A proline that follows a cysteine in a loop is the landmark of this site on NapF, a ferredoxin-type protein from Paracoccaceae. The binder is a 68-residue minibinder that meets the site with two helices. All structures and binding effects here come from computation, and none has been measured.

Target sequence: MTRRSLAACTSCGACAEACPETILEIAANGVALKPEVGECTFCGACADACPENVFADNWTMAHVMRISDDCLAKAGIACMTCRDVCPESAISMRPRIGVPFLPELDTGRCTGCAACSAACPAEAIHPVEKEPENV

Starting binder: SPRRMLAALKDLLEKNQAEYDDLQQQLQQNQQQNQDQERDRMLRVMIDTHRSSMAKTREKIIETRQQL

The two are predicted to dock like this:
């Protein structure tokens, strides 16, 4: 969800005001992504605006996305919206006989941009923390 | 939100209906021209899958409207 150095966050809100996609908010623990609002375009405006350097220069997210059981395809409703919007092609559709294909997300290709989450009508796609040794 | 879900479900139903209609045309063309048995079987499975999906989508639309 957040980058490194979240402990340095002073909850000033500069990043949220600077984000052109308006996907950032100030939560109880500092800056956080707004669920289901929009995608990160990795433009860097938040890092530029932050006086405390909460955001990493390498422009990587501390999280990847995960598709939950609220997915419409798991309920038998054909939907490929998340596959269609993913800029990294991290989501593929797994074929099944007689039922709609299921989306599968490759965490290795996922940048955590949340485009899929923003587009998902069931709000079934959520950020999950990466393992620290894998960052 | 129920409103966002309802709008998305209506779009999905419309898209699935269009795909269903296209598959029906392909099945009719295959039956009139070559009667390719493997293609006929594949088309019928795809048509049945879309029919089931549209039915579930209509059910979800009804449920979602009740949340408004």
């Amino acid at each position: 969800m957040t980058r490194r150095s979240l402990a340095a966050c002073t909850s000033c809100g500069a990043c949220a005001e600077a984000c052109p996609e308006t996907i950032l908010e100030i939560a109880a623990n500092g800056v956080a992504l707004k669920p289901e609002v929009g995608e990160c375009t990795f433009c860097g405006a938040c890092a530029d605006a932050c006086p405390e350097n909460v955001f990493a220069d390498n422009w990587t997210m501390a999280h990847v996305m995960r598709i939950s059981d609220d997915c419409l395809a798991k309920a038998g409703i054909a939907c490929m919206t998340c596959r269609d919007v993913c800029p990294e092609s991290a989501i593929s559709m797994r074929p099944r006989i007689g039922v709609p294909f299921l989306p599968e997300l490759d965490t290795g290709r996922c940048t955590g941009c949340a485009a899929c989450s923003a587009a998902c009508p069931a709000e079934a796609i959520h950020p999950v923390e990466k393992e620290p040794e894998n960052v | 939100s129920p409103r966002r879900m309802l709008a998305a479900l209506k779009d999905l139903l419309e898209k699935n209906q269009a795909e269903y209609d296209d598959l029906q045309q392909q099945l009719q063309q295959n039956q009139q021209q070559n009667q390719d048995q493997e293609r006929d079987r594949m088309l019928r499975v795809m048509i049945d899958t879309h029919r089931s999906s549209m039915a579930k989508t209509r059910e979800k639309i009804i449920e979602t409207r009740q949340q408004l």

At the start, the binder's first helix lies against that proline, Pro121, and the target's Leu72, Cys79 and Glu123. Its second helix crosses target loops Gly76–Ala78 and Gly98–Pro100. Each step mutates the incumbent, the best design so far, and every mutated position belongs to the binder.

## Step 1: L12A/T57V

Leu12, in the first helix, packs on the target's Cys79, and Thr57, in the second, on its Ile77. The binder with L12A/T57V is predicted to bind far less avidly than the incumbent, which remains the starting design. No reliable complex emerges. Alanine may be too short to cover Cys79, though the valine could also contribute.

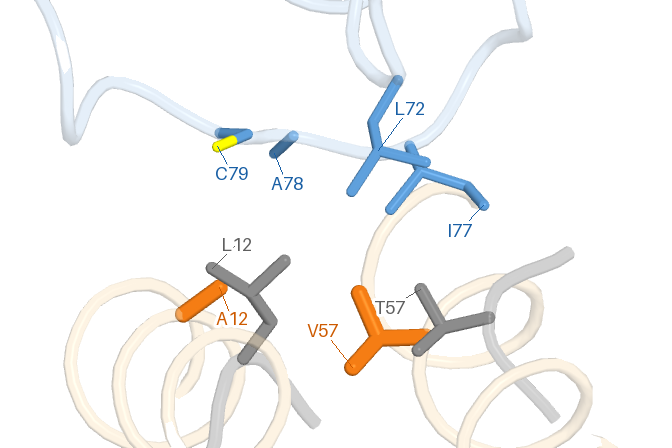
L12A/T57V near Ile77 and Cys79, with old side chains in gray, new ones in orange and target residues in blue. Here and below, any dashes link polar atoms that lie close in one sampled model; the description keeps to bonds found in a majority of the models.

## Step 2: R4F/E19M

Arg4 forms a salt bridge with the target's Glu123 and hydrogen-bonds to the backbone of Ala118 and Cys120. Glu19, further along the first helix, has no lasting contact. Introducing R4F/E19M is expected to raise binding, and both mutations are carried forward.

Phe4 rests on the target's Ala119, Cys120 and Pro121, and binder Thr49 gains a hydrogen bond to the Gly98 backbone. Nonpolar packing may be worth more here than exposed polar bonds, which compete with water. Met19 stays off the interface, but an indirect effect is possible.

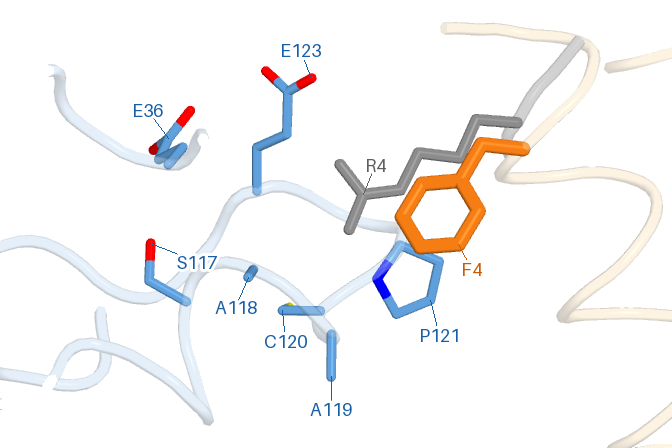
R4F beside target residues Ala118 to Pro121 and Glu123.

## Step 3: M5V/S53I

Met5 lies against the target's Leu72, Pro121 and Ala122, while Ser53, in the second helix, hydrogen-bonds to the Ala78 backbone. The M5V/S53I mutant should, by prediction, bind much less avidly than the incumbent. Its placement on the target is uncertain. Isoleucine cannot supply serine's hydrogen bond and may crowd the loop, while valine has less reach than methionine.

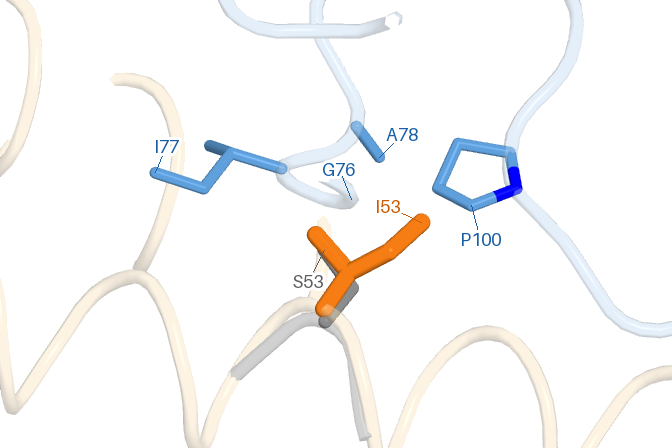
S53I, overlaid on the earlier pose, near target residues Ile77 and Ala78.

## Step 4: L9W/K56S

Leu9 only grazes the target's Leu72 and Ile77 from the first helix, and Lys56 packs on Gly76 from the second. The L9W/K56S variant's computed binding falls far short of the incumbent's. With no dependable structure, the cause is open: tryptophan may be too large, or serine too short to reach Gly76.

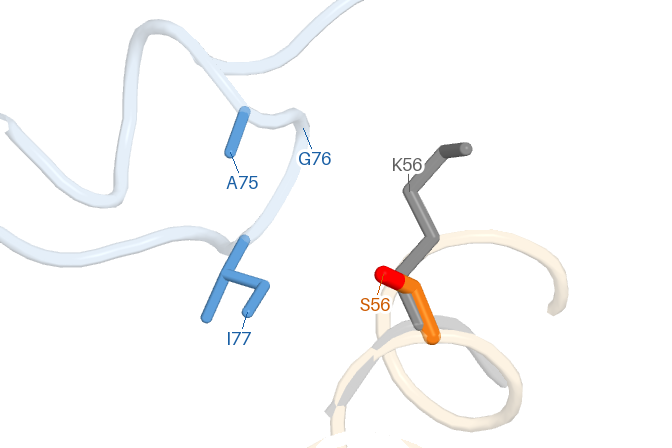
K56S, overlaid on the earlier pose, near target residues Ala75 to Ile77.

## Step 5: M5I/A8L

Met5 starts out against the target's Leu72, Pro121 and Ala122, and Ala8, a turn away, touches Pro121. With M5I/A8L included, the binder is predicted to outbind the incumbent, and it takes its place.

Ile5 meets the target's Pro121 and Glu123, and Leu8 spans Ala119 and Pro121. Binder Leu9 now reaches Pro121, Asn16 hydrogen-bonds to the Ala78 backbone, and Ser53 touches Ile77. Meanwhile Phe4 leaves Cys120 and Pro121, and Lys60 leaves Ile77. The pair probably gives the proline ring a better nonpolar cover.

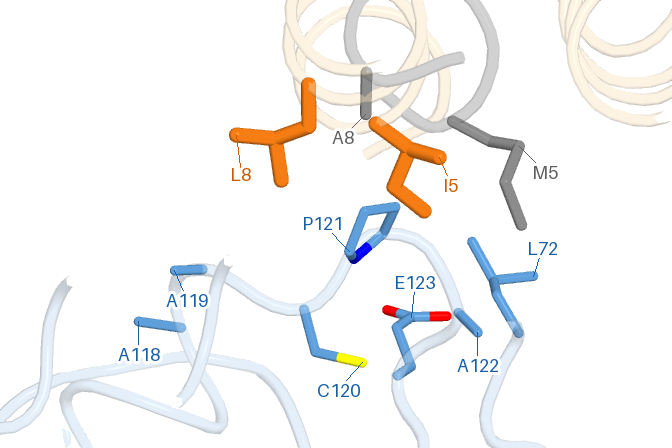
M5I/A8L around target residues Ala119, Pro121 and Glu123.

## Step 6: I5T/L9S

Ile5 and Leu9 both contact the target's Pro121, and Ile5 also touches Glu123. Owing to I5T/L9S, the modelled complex weakens sharply, and no trustworthy arrangement is found. Putting hydroxyl groups in place of hydrocarbon likely strips the cover from a proline that has no polar side-chain group to answer them.

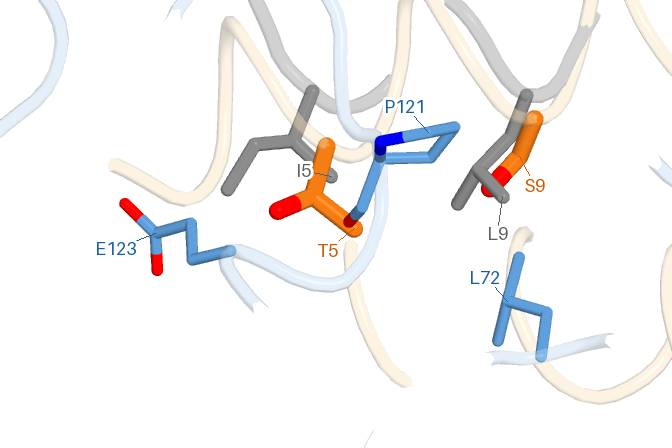
I5T/L9S, overlaid on the earlier pose, near target residues Pro121 and Glu123.

## Step 7: V45I/H50Y

In the second helix, Val45 just brushes the target's Gly98, and His50 its Ala78. The binder with V45I/H50Y is expected to bind more avidly than the incumbent, so both mutations are kept.

Ile45 packs on the target's Ile97 and Tyr50 on Ala78, although binder Lys56 loses a hydrogen bond to the Ala75 backbone. Each larger side chain seems to close a gap, and their separate contributions are unknown.

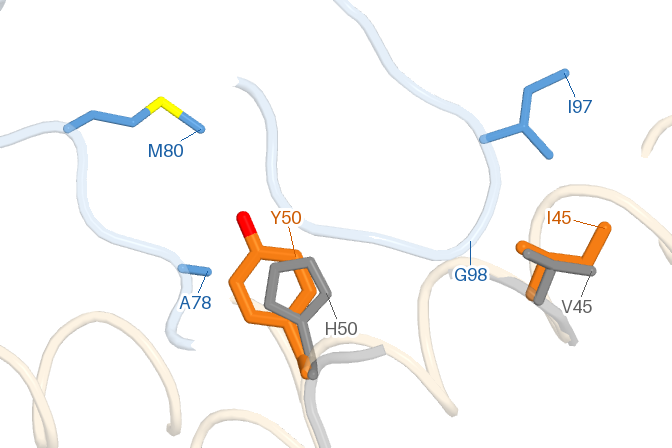
V45I/H50Y with target residues Ala78, Met80, Ile97 and Gly98.

## Step 8: L12Y/K56R

Leu12 covers the target's Cys79, and Lys56 lies along Gly76 and Ile77. Introducing L12Y/K56R is predicted to lower binding greatly. The variant has no convincing docked structure. Arginine preserves lysine's charge and long stem, so suspicion falls more on the rigid tyrosine ring, which may not fit over Cys79.

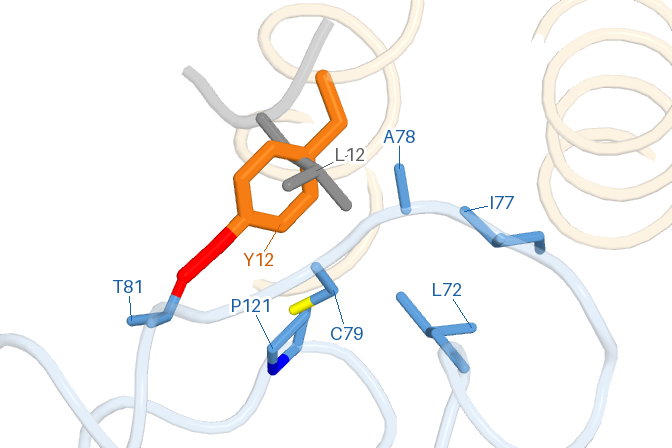
L12Y among target residues Leu72, Cys79, Thr81 and Pro121.

## Step 9: I5V/L12Y

Ile5 now touches only the target's Glu123, and Leu12 sits on Cys79. The I5V/L12Y mutant is computed to bind far less avidly than the incumbent, again without a reliable complex. Tyrosine is common to this step and the previous one, which strengthens the case against it at position 12.

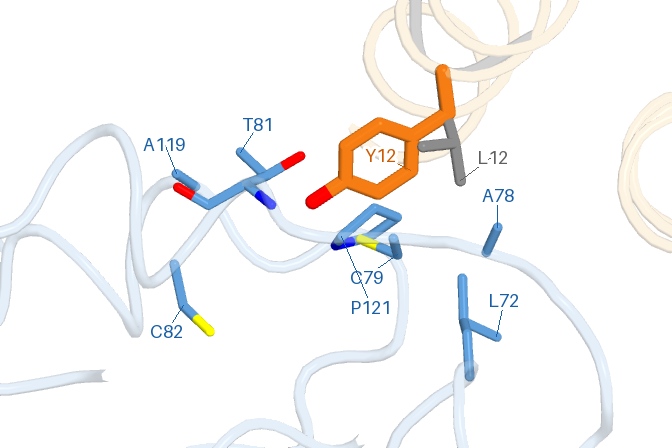
L12Y, overlaid on the earlier pose, near target residues Cys79 and Pro121.

## Step 10: L12M/S53W

Leu12 contacts the target's Cys79, while Ser53 nestles against Ile77 and Ala78 and bonds to the latter's backbone. The L12M/S53W variant's predicted binding badly underperforms the incumbent's, and its position on the target is unresolved. Tryptophan probably cannot fit where serine approaches the loop so closely, though methionine may add to the loss.

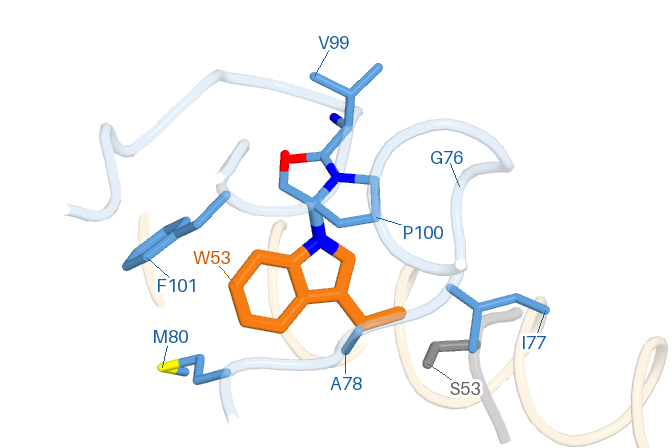
S53W between target residues Gly76 to Ala78 and Val99 to Phe101.

## Step 11: F4Y/K56Y

Phe4 by now makes only a glancing contact with the target's Ala118, and Lys56 rests on Gly76 and Ile77. With F4Y/K56Y included, the binder is expected to underperform the incumbent.

Tyr4 adds a hydrogen bond to the target's Ala118 backbone, and Tyr56 keeps lysine's packing partners. These contacts do not explain the decline, although lysine's charge or flexibility may matter.

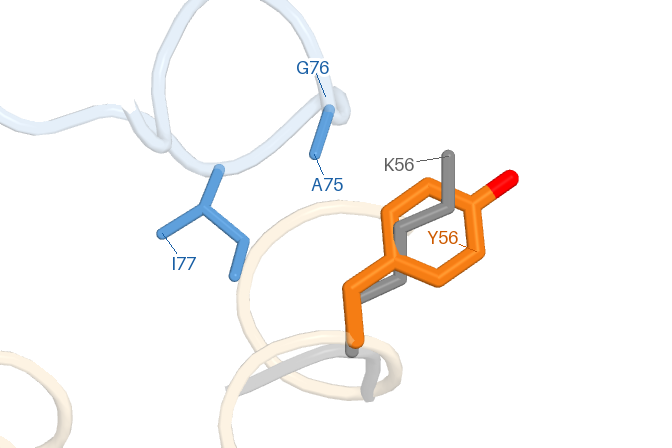
K56Y beside target residues Ala75, Gly76 and Ile77.

## Step 12: L8R/L12M

Leu8 bridges the target's Ala119 and Pro121, and Leu12 packs on Cys79. Owing to L8R/L12M, the complex is predicted to weaken greatly.

Arg8 keeps the same partners, Met12 touches the target's Leu72, Cys79 and Pro121, and binder Lys56 regains its bond to the Ala75 backbone. Wider contact thus need not mean a better fit. A charge on this nonpolar patch may be costly, as may ordering two flexible side chains.

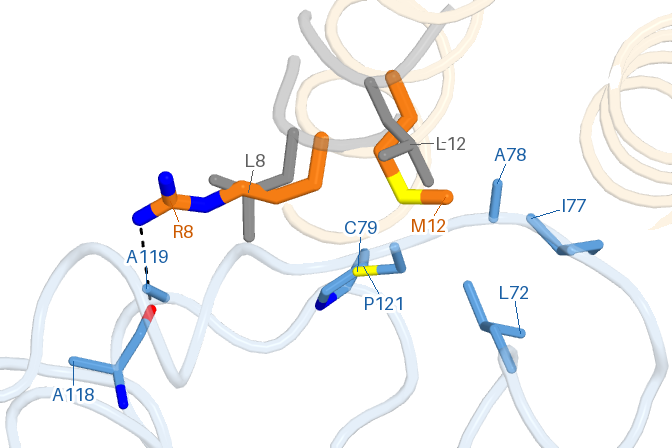
L8R/L12M against target residues Leu72, Cys79, Ala119 and Pro121.

## Step 13: F4M/S53A

Phe4 skims the target's Ala118, and Ser53 combines packing on Ile77 and Ala78 with its backbone hydrogen bond. The binder with F4M/S53A is modelled as binding much less avidly than the incumbent.

Met4 makes no persistent contact, and Ala53 keeps the packing but loses the bond. Since Phe4 was hardly engaged, the missing serine hydroxyl is the likelier cause, consistent with the isoleucine and tryptophan results at position 53.

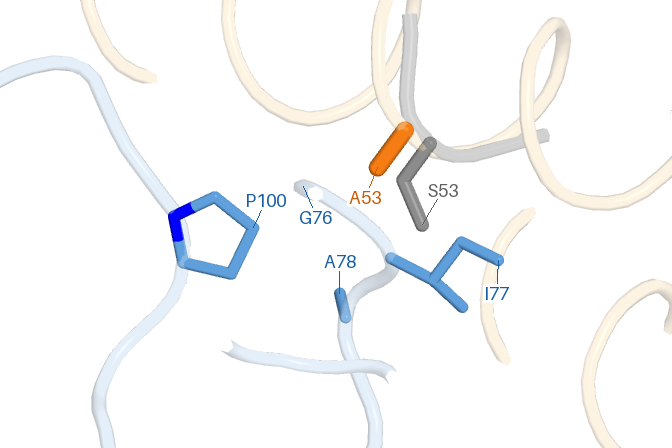
S53A next to target residues Ile77 and Ala78.

## Step 14: L12R/I45V

Leu12 lies on the target's Cys79, and Ile45 on its Ile97. Introducing L12R/I45V is expected to cut binding steeply, and no credible complex forms. Earlier incumbents docked with Val45, so the more probable problem is arginine's charge at a nonpolar contact.

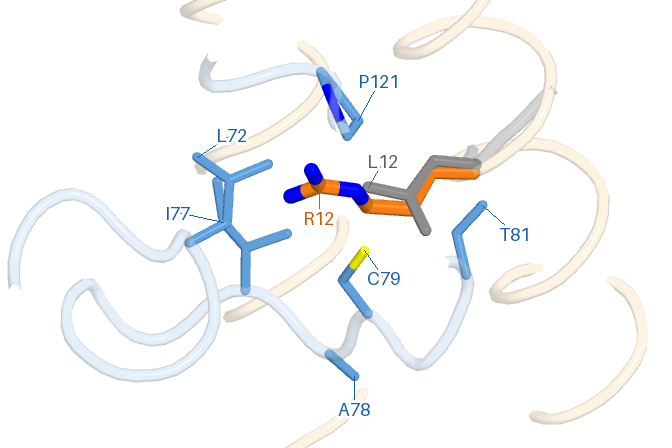
L12R, overlaid on the earlier pose, near target residues Leu72, Cys79 and Pro121.

## Step 15: I5V/L9F

Ile5 touches the target's Glu123, and Leu9 its Pro121. The I5V/L9F mutant is predicted to bind about as well as the incumbent, which stays in place.

Val5 only brushes the target's Pro121, while Phe9 reaches both Leu72 and Pro121. Binder Lys56 bonds to the Ala75 backbone, and Lys60 returns to Ile77. Position 9 apparently has room for a phenyl ring, whose contacts may offset any loss at position 5.

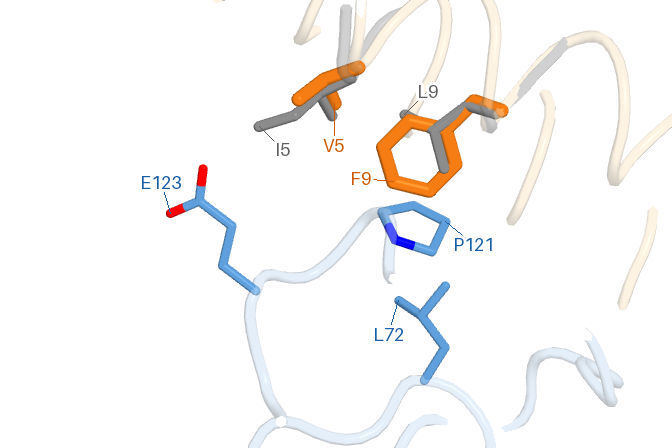
I5V/L9F with target residues Leu72, Pro121 and Glu123.

## Step 16: L8T/L12N

Leu8 covers the target's Ala119 and Pro121, and Leu12 its Cys79. The L8T/L12N variant's computed binding lags far behind the incumbent's.

Thr8 holds the target's Pro121 but loses Ala119. Asn12 stays on Cys79 and adds a hydrogen bond to the Ala78 backbone, which seems poor compensation for the nonpolar surface of two leucines.

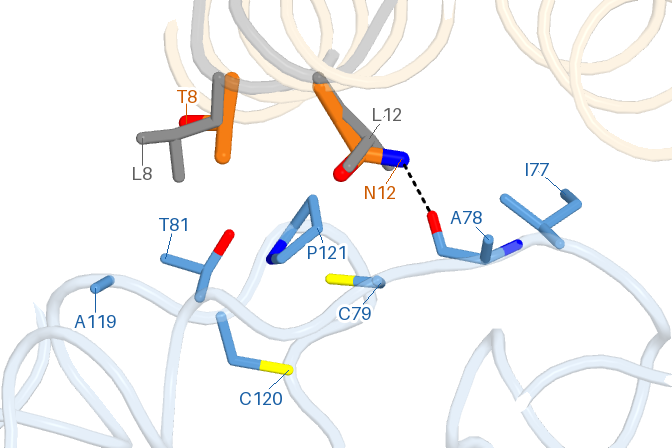
L8T/L12N near target residues Ala78, Cys79, Ala119 and Pro121.

## Step 17: L8F/N16I

Leu8 packs on the target's Ala119 and Pro121, and Asn16, two turns along, hydrogen-bonds to the Ala78 backbone. With L8F/N16I included, the binder is predicted to fall well below the incumbent, by a large margin.

Phe8 contacts the target's Cys79, Thr81 and Pro121, and Ile16 touches Ala78 without bonding. Binder Ile5 leaves Glu123, Leu9 leaves Pro121, and Ser53 stops packing on Ala78 while gaining a bond to the Gly76 backbone. The ring may displace the helix, or the lost asparagine bond may let it slip.

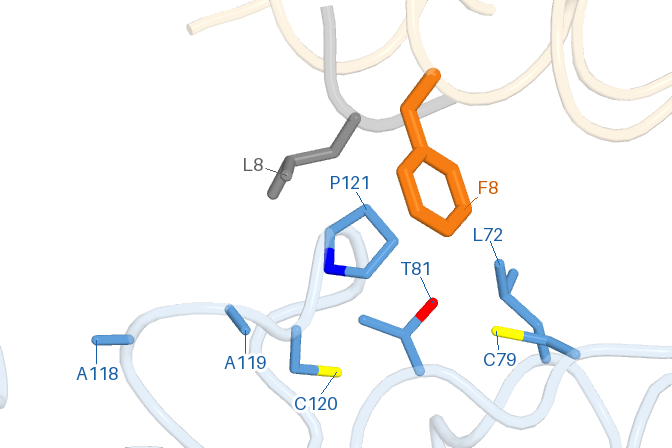
L8F among target residues Cys79, Thr81, Ala119 and Pro121.

## Step 18: F4H/I5V

Phe4 lightly touches the target's Ala118, and Ile5 rests on Glu123. With F4H/I5V, the modelled complex stays about as strong as before, and the incumbent is retained.

His4 hydrogen-bonds to the target's Ala118 backbone, and Val5 keeps the Glu123 contact. As with Tyr4, the added bond brings no evident net gain. Valine again appears acceptable at position 5, pointing to L12Y as the main cause of the loss in step 9.

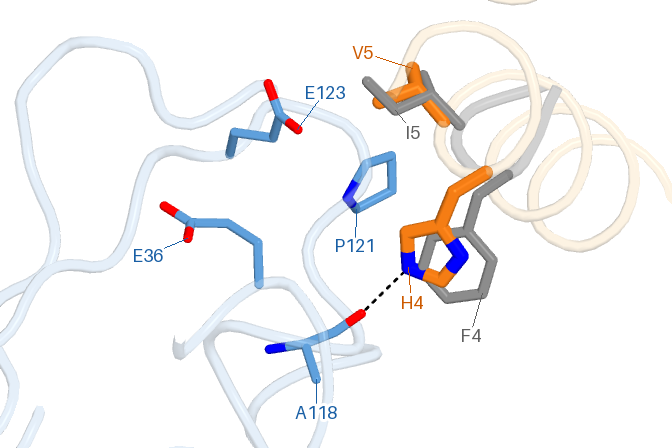
F4H/I5V beside target residues Ala118, Pro121 and Glu123.

## Step 19: L9P/T49A

Leu9 contacts the target's Pro121, while Thr49 bonds to the Gly98 backbone and packs on Val99 and Pro100. The binder with L9P/T49A is expected to bind far less avidly than the incumbent, and it finds no well-defined position. Proline tends to break a helix and alanine lacks threonine's hydroxyl, so either could be responsible.

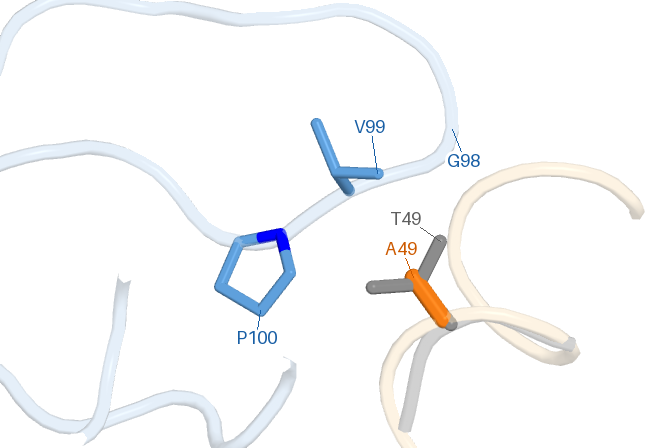
T49A, overlaid on the earlier pose, near target residues Gly98 to Pro100.

## The resulting design

The best design overall is the one from step 7, carrying R4F/M5I/A8L/E19M/V45I/H50Y. It is predicted to bind far better than the start, with a confidently modelled interface.

Final binder: SPRFILALLKDLLEKNQAMYDDLQQQLQQNQQQNQDQERDRMLRIMIDTYRSSMAKTREKIIETRQQL

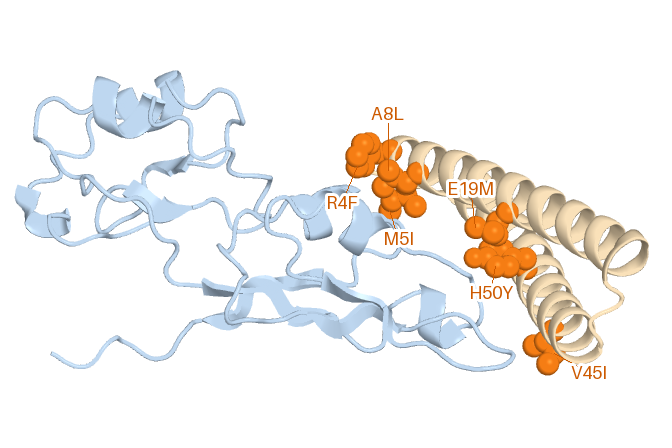
The final complex, with the target in pale blue, the binder in pale orange and side chains that differ from the start as orange spheres.

## What the target wants

On the binder's first helix, the predictions favor medium-sized nonpolar side chains: Leu8 over the target's Ala119 and Pro121, leucine or phenylalanine at position 9 against Pro121, and Leu12 on Cys79. Every variant that replaces Leu12, or Leu8 once it is installed, fares much worse, although each carries a second mutation. The edge is more forgiving, accepting isoleucine or valine at position 5 and phenylalanine or histidine at position 4.

Against the target's loops, the predictions favor compact polar residues that bond to the backbone: Asn16 and Ser53 to Ala78, and Thr49 to Gly98. Around them, Ile45 packs on Ile97, Tyr50 on Ala78, and Lys56 along Gly76 and Ile77, where no tested replacement appears in an improved design.

The predictions argue against charged, polar or aromatic residues at positions 8 and 12, against serine, tryptophan or proline at position 9, and against bulk or loss of the hydroxyl at position 53. Extra contacts and hydrogen bonds do not appear to repay a disturbed fit over the target's Cys79 and Pro121.